# Shaping a nanobody against an ABM domain protein

The target is a bacterial protein containing an ABM domain, and its sequence here may cover just one domain.

Target sequence: MWRSDDGPILFRNTMRITDGHLEEFRDAVRRAVEFVEAHGPQLMVDVFVDEERMVAHSYQLYRDSDAIREHWQLSDPYIRGVMEHCAVESFEVHGDPDDDIRAGLRPMAEGGVPLTITGRTVGFARFV

Starting nanobody: EVQLVESGGGLVQAGGSLRLSCVASGITFSSAFAAWYRQPPGNERDWVATILSGLTFYADSVKGRFTVSRDNAKNTLYLQMNSLEPEDTATYYCWDLINNIWGQGTLVTVSS

A model of the two together, with the target as the first chain:
Amino acid sequence: MWRSDDGPILFRNTMRITDGHLEEFRDAVRRAVEFVEAHGPQLMVDVFVDEERMVAHSYQLYRDSDAIREHWQLSDPYIRGVMEHCAVESFEVHGDPDDDIRAGLRPMAEGGVPLTITGRTVGFARFV
Amino acid sequence: EVQLVESGGGLVQAGGSLRLSCVASGITFSSAFAAWYRQPPGNERDWVATILSGLTFYADSVKGRFTVSRDNAKNTLYLQMNSLEPEDTATYYCWDLINNIWGQGTLVTVSS
């Protein structure tokens, strides 16, 4: 069990899928998730698509800020591949990313993408 | 030796254009994150533009006038600056968050 901000960091990315790109988006996401399952630092990646609304939600759990940087470095071609078929509608961070991660994400809000960073009160994870 | 080097600054007339370059040496420039900041004379360093995993973001003051882009083959980040205004006068810096390194800056002066 974690108290306050001493646990992992959760990202929730809400994506607006480009009109007419649903199958390209799904293919790109599948490739990205397969890559990070094999090679990435995330403790969890789960992606949900609402086809009727053309919106997707990606949930990614990171051990710490170093894992976030590792993912951005390692997975960049796959992230770009997904982003060719969508736009970020909103971005939510739960936990306590370090100051460099906060600074790197801040332009998202200044650029018009709703961004929230919310600290943990309490939590745990149990995987299988 | 690991460094980022900006170039392309200079004196330009208001309404003009410049293209800045930032070249990484001794390290592969991170493809995931790169940003431009600027420091006007006598002021703090301000954010200008960011590439994050292919997404681009701009400060309101430069939207529609500046374009950030990247050439991976040349290990170079670019900032295309159009419709320059005297308020754009600053030293421009590039930043790689992944490697946590800054360039030394290139001066842009926009005359009225």

The site is mostly helical, spanning target residues Arg69 to Met83 and Asp100 to Gly111, with Val88 on a strand and Val113 in a loop. Numbering is sequential along each chain and follows no antibody scheme. All structures and binding outcomes here come from computation, not measurement. Each mutant is made from the template, the best design so far, and compared with it.

## 1. S53K

Binder Ser53, in CDR2, rests against the target's Ile79. Following S53K, how does the binder compare with the template?

It is predicted to bind far worse, and no reliable pose emerges. A long, charged lysine may not fit where serine sits.

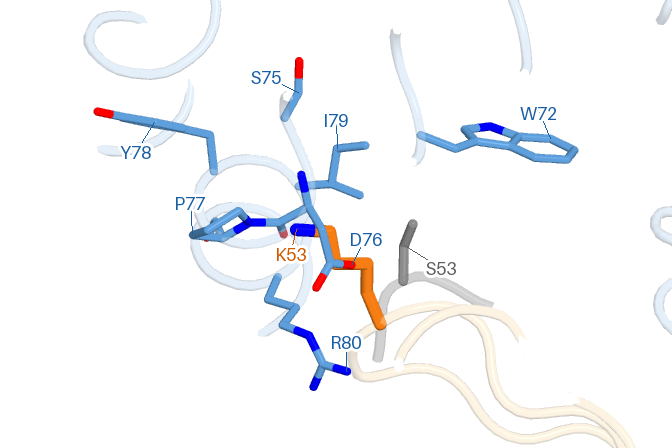
S53K superimposed on the template's pose near target Asp76, Ile79 and Arg80, with the old side chain gray, the new one orange and target residues blue. Dashes in these pictures mark polar contacts in a single prediction; the discussion ignores those that don't recur across predictions.

## 2. L55N

Binder Leu55, in CDR2, leans on the target's Met83. If the binder carried L55N, would binding strengthen?

No, it is predicted to weaken, and the mutant's position is uncertain. A polar amide is probably a poorer partner for oily methionine.

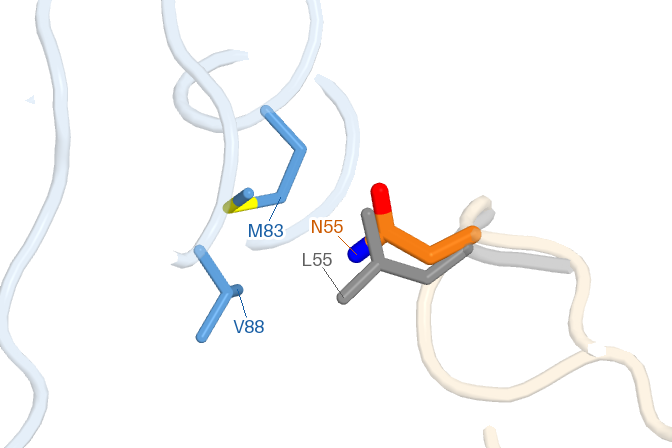
L55N near target Met83 and Val88, with the designs superimposed.

## 3. F29Y

Binder Phe29, in CDR1, has no steady target contact. Does the F29Y mutant gain or lose affinity?

It gains a great deal of predicted affinity and becomes the template. Tyr29 only grazes target Gln73, but the interface shifts. Binder Arg70 forms a salt bridge with target Asp76, while binder Leu52 and Leu97 reach target Met108 and Gly104. Binder Ser31, Ala32 and Phe33 give up contacts with target Asp76, Trp72 and Gly104, respectively. The benefit may come from this reseating more than from the added hydroxyl's own contact.

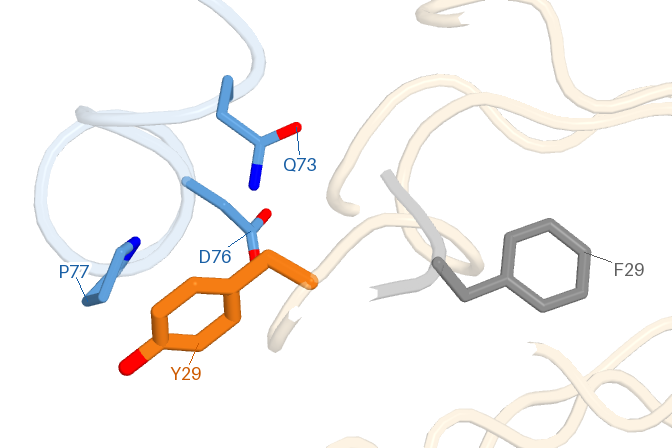
F29Y near target Gln73, Asp76 and Pro77, with the designs superimposed.

## 4. L52M+L55Q

In CDR2, binder Leu52 lies against target Met108, and Leu55 brushes target Met83 and Val88. Would L52M+L55Q outcompete the template?

No, it is expected to lose. Met52 still meets Met108, and Gln55 settles against Met83. Polarity at 55 may again be costly, but the two mutations cannot be separated.

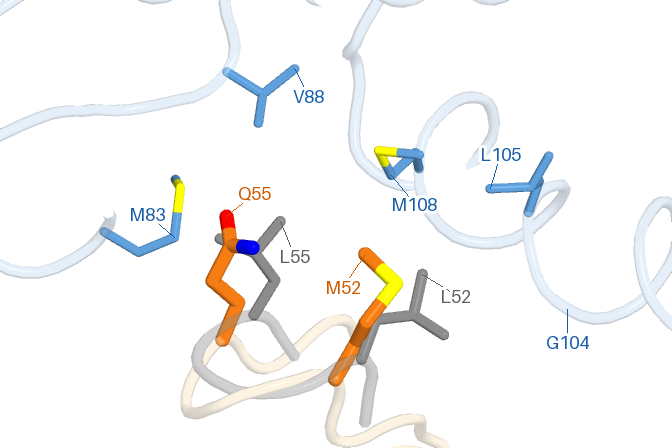
L52M+L55Q beside target Met83, Val88 and Met108.

## 5. I98P

Binder Ile98, in CDR3, contacts target Trp72 and Gln73. How does binding compare after I98P?

It is modelled as worse. Pro98 keeps both partners and adds target Arg69, and binder Ala32 gains a backbone hydrogen bond with Trp72. However, binder Leu52 and Trp95 leave target Met108 and Ala103. Proline's rigid ring may shift the loop, trading one side of the site for the other.

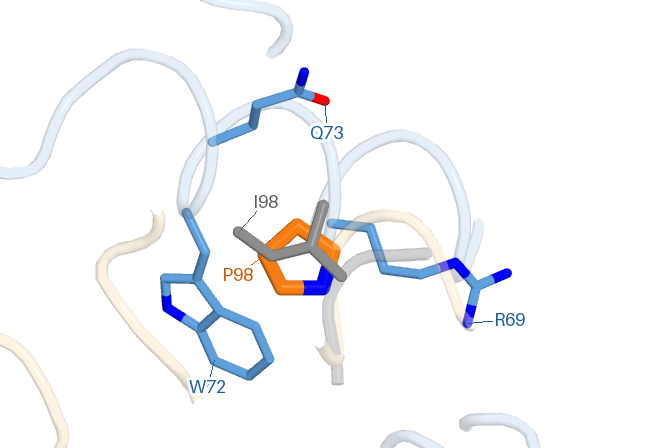
I98P beside target Arg69, Trp72 and Gln73.

## 6. F33I+I98S

Binder Phe33, in CDR1, and Ile98 both touch target Trp72, and Ile98 also touches Gln73. Would F33I+I98S tighten binding?

No, the prediction is weaker binding. Both new residues keep those partners, and Ser98 adds a hydrogen bond to Gln73 involving the backbone. Yet binder Arg70 loses its salt bridge, and binder Leu52 parts from target Met108. Smaller side chains may brace Trp72 less well, though neither mutation can be singled out.

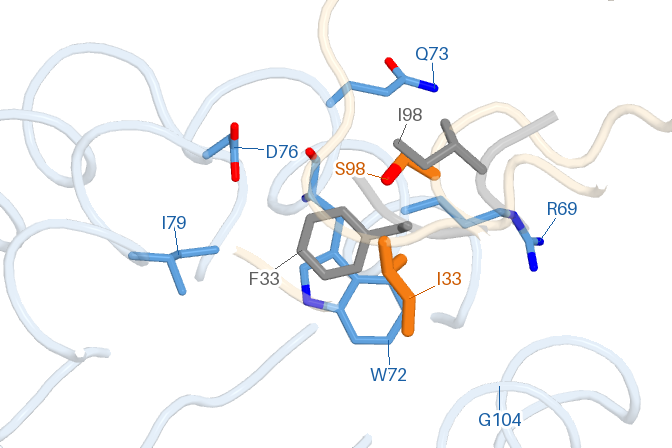
F33I+I98S beside target Trp72, Gln73 and Ile79.

## 7. S53A

Binder Ser53 now hydrogen-bonds to target Asp76 as well as touching Ile79. Does S53A raise or lower affinity?

Predicted affinity falls sharply. Ala53 still touches Ile79 but has no hydroxyl to offer Asp76, and binder Leu52 slips off target Met108. Together with the lysine result, this suggests a need for a side chain both small and able to hydrogen-bond.

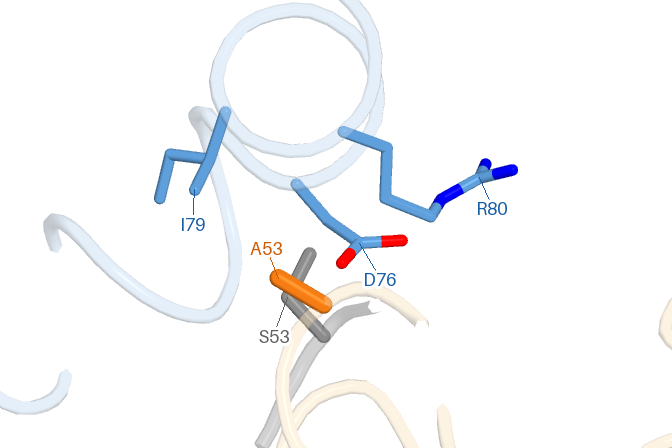
S53A beside target Asp76, Ile79 and Arg80.

## 8. G54Y

Binder Gly54, in CDR2, just skims target Arg80. Would the G54Y mutant beat the template to the target?

No, it would be expected to lose. Tyr54 lies against Arg80, and binder Leu55 gains target Val88, so the contacts do not explain the drop. The loop may accommodate a bulky ring poorly.

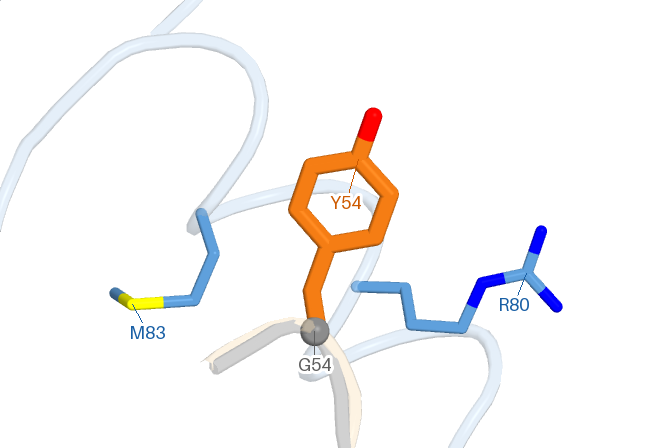
G54Y beside target Arg80 and Met83.

## 9. F33H

Binder Phe33 sits against target Trp72. With F33H, how does the binder measure up?

Its computed binding is much worse. His33 still touches Trp72, but binder Leu52 loses target Met108. A smaller, more polar ring probably suits this hydrophobic spot less well.

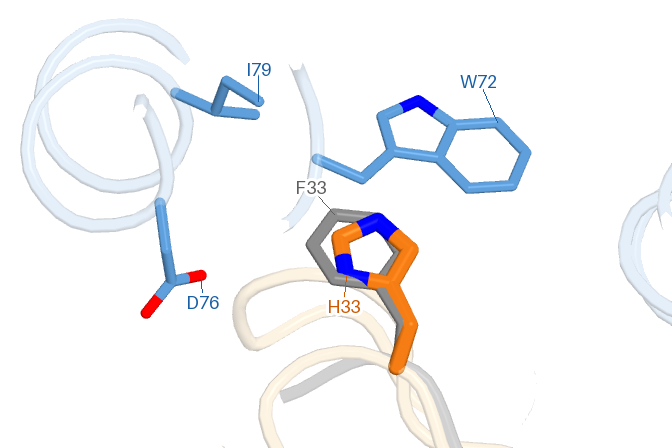
F33H beside target Trp72, Asp76 and Ile79.

## 10. Y29L

Binder Tyr29 makes only glancing contact with target Gln73. Would Y29L make binding stronger?

No, it is predicted to weaken greatly, with no dependable pose. So slight a contact hardly explains this. In this template, tyrosine may help hold CDR1 in shape.

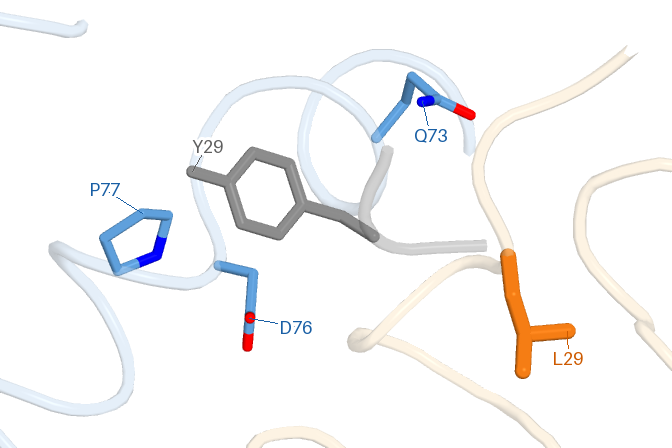
Y29L near target Gln73, Asp76 and Pro77, with the designs superimposed.

## 11. G54P

Binder Gly54 lies at the edge of contact with target Arg80. Is affinity gained or lost with G54P?

Affinity is predicted to drop. Pro54 touches target Arg80 and Met83, but binder Ser53 leaves target Ile79, Leu52 swaps target Met108 for Trp72, and Leu97 leaves Trp72. Proline's restricted backbone may distort CDR2.

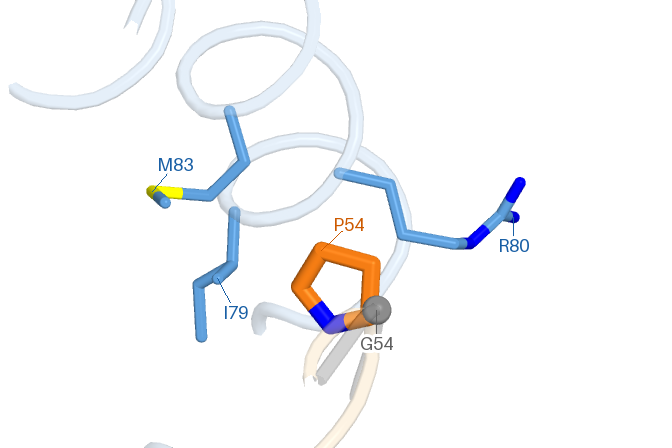
G54P beside target Ile79, Arg80 and Met83.

## 12. S31L+L97I

Binder Ser31, in CDR1, has no lasting target contact, while Leu97, in CDR3, touches target Trp72 and Gly104. Would S31L+L97I outcompete the template?

Yes, it is predicted to win, and both mutations carry forward in the new template. Leu31 finds no steady partner, and Ile97 keeps only Gly104, so the contacts leave the gain unexplained. Better loop shape is possible, but neither mutation can take the credit alone.

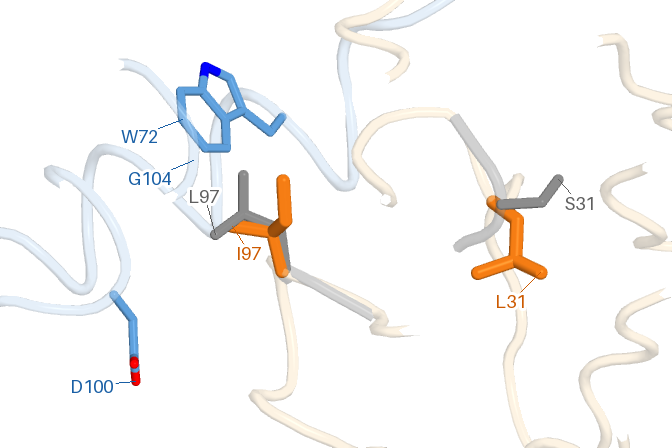
S31L+L97I with target Trp72, Asp100 and Gly104.

## 13. F33L

Binder Phe33 now touches target Trp72 and Ile79. Where does F33L leave the binder relative to the template?

It is predicted to bind far worse. Leu33 keeps Trp72 but trades Ile79 for target Gly104, and binder Leu52 again loses target Met108. With histidine also faring badly, the spot seems to need a ring that is both large and nonpolar.

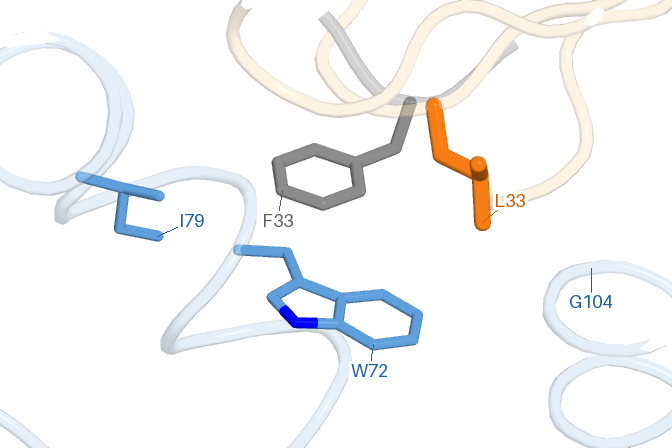
F33L beside target Trp72, Ile79 and Gly104.

## 14. Y29L

In the current template, binder Tyr29 rests against target Gln73. If this binder carried Y29L, would it hold on more tightly?

No, predicted binding stays about the same, and the template keeps tyrosine. Leu29 has no steady contact, and binder Phe57 loses target Gly111. The same mutation was very costly before S31L+L97I, so that pair may make the binder less reliant on Tyr29.

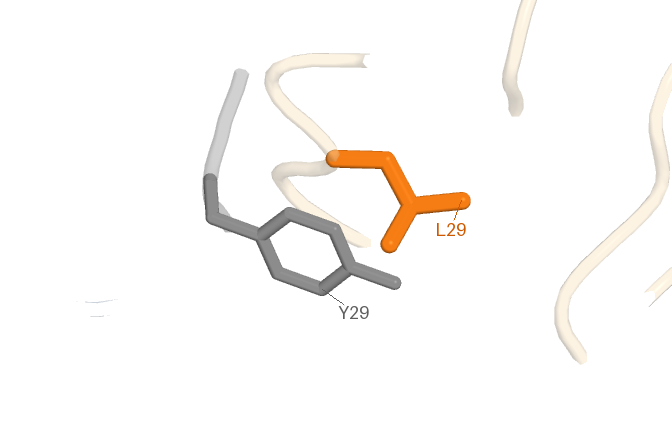
Y29L with the designs superimposed and no target residue close enough to draw.

## 15. L52N

Binder Leu52 nestles against target Met108. Does the L52N mutant gain or lose affinity?

It loses heavily in the prediction. Asn52 makes no steady target contact, and binder Leu55 settling on target Met83 does not compensate. A polar amide likely cannot replace leucine's hydrophobic fit with methionine.

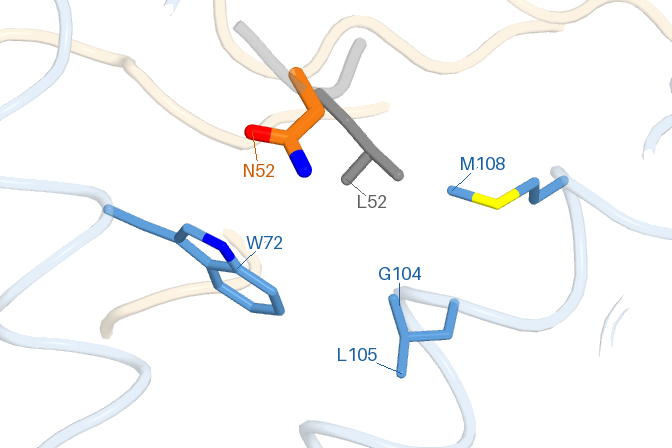
L52N near target Trp72, Leu105 and Met108.

## 16. I98F

Binder Ile98 lies on target Trp72 and Gln73. Would I98F win a contest with the template?

No, it is expected to lose by a wide margin. Phe98 keeps Trp72 but exchanges Gln73 for target Arg69 and Ile101. Binder Asn100 loses its hydrogen bond to target Asp100, and binder Leu52 and Phe57 leave target Met108 and Gly111. The larger ring may lever the binder out of position.

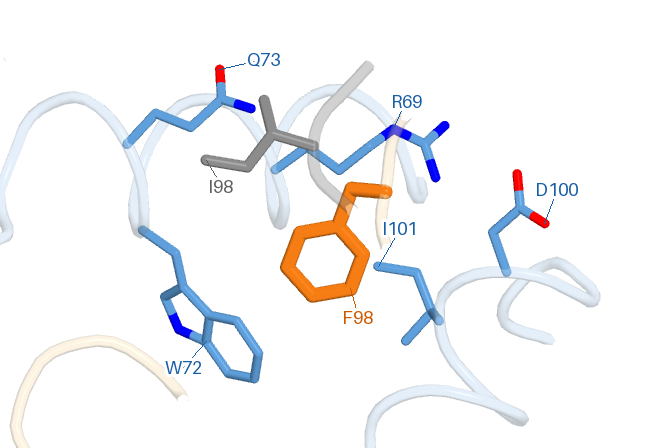
I98F beside target Arg69, Trp72, Gln73 and Ile101.

## 17. F57L

Binder Phe57, in CDR2, covers target Pro107, Met108 and Gly111. Following F57L, how does binding compare?

It is predicted to be better, and this mutant becomes the template. Leu57 touches the same residues, so the contacts alone offer no explanation. A smaller, more flexible hydrophobic side chain may fit this helix more snugly.

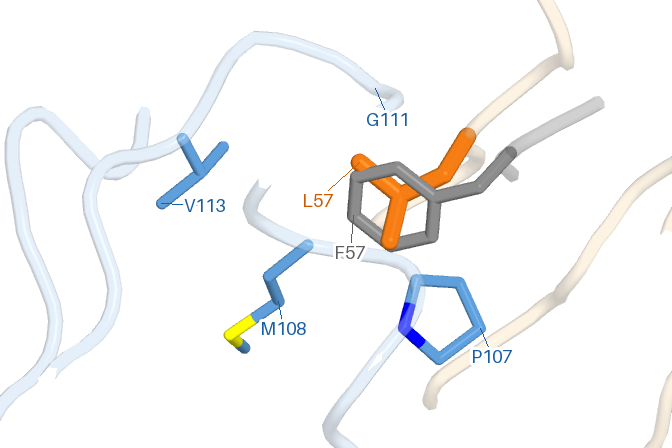
F57L beside target Pro107, Met108 and Gly111.

## 18. G54S

Binder Gly54 lightly brushes target Arg80 and Met83. Would G54S strengthen binding?

No, modelled binding is about unchanged, and the template stands. Ser54 touches Met83, while binder Ser53 loses its hydrogen bond to the backbone of target Asp76. These may offset each other, and a small side chain seems easier to accommodate than tyrosine or proline.

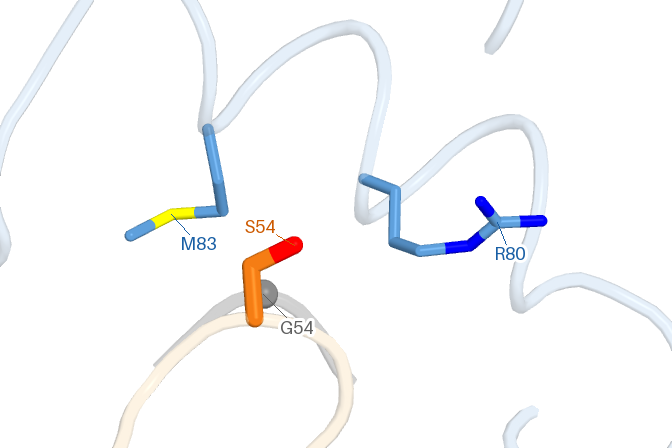
G54S beside target Arg80 and Met83.

## Which design comes out best?

The best carries F29Y+S31L+F57L+L97I. It is predicted to bind far better than the starting nanobody, with a confidently modelled interface.

Final sequence: EVQLVESGGGLVQAGGSLRLSCVASGITYSLAFAAWYRQPPGNERDWVATILSGLTLYADSVKGRFTVSRDNAKNTLYLQMNSLEPEDTATYYCWDIINNIWGQGTLVTVSS

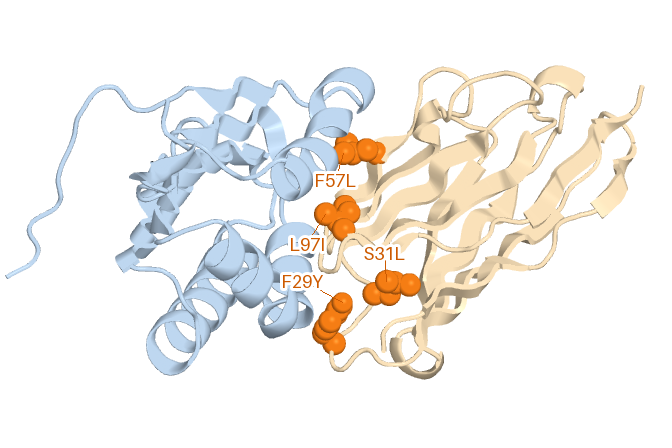
The whole final complex, with the target pale blue, the binder pale orange and side chains that differ from the start as orange spheres.

## What does this target want from a binder?

Around target Trp72, the predictions favor phenylalanine at binder position 33 and a medium-sized, branched isoleucine at 98. At target Asp76 they favor a small hydrogen-bonding serine at 53, with framework Arg70 supplying a salt bridge.

Elsewhere they favor hydrophobic cover: binder Leu52 on target Met108, Leu55 on Met83, and Leu57 across Pro107, Met108 and Gly111. Binder Trp47, Trp95 and Ile97 also line the stretch from target Ala103 to Glu110, although the tryptophans are untested and Ile97 is supported only together with Leu31. Tyrosine is the safest choice at binder position 29, though its value depends on the other mutations present.

The predictions argue against polar amides at binder positions 52 and 55, lysine or alanine at 53, histidine or leucine at 33, tyrosine or proline at 54, and proline or phenylalanine at 98. New contacts alone are a poor guide, since many mutants that add them, often while pulling Leu52 off target Met108, are predicted to bind worse.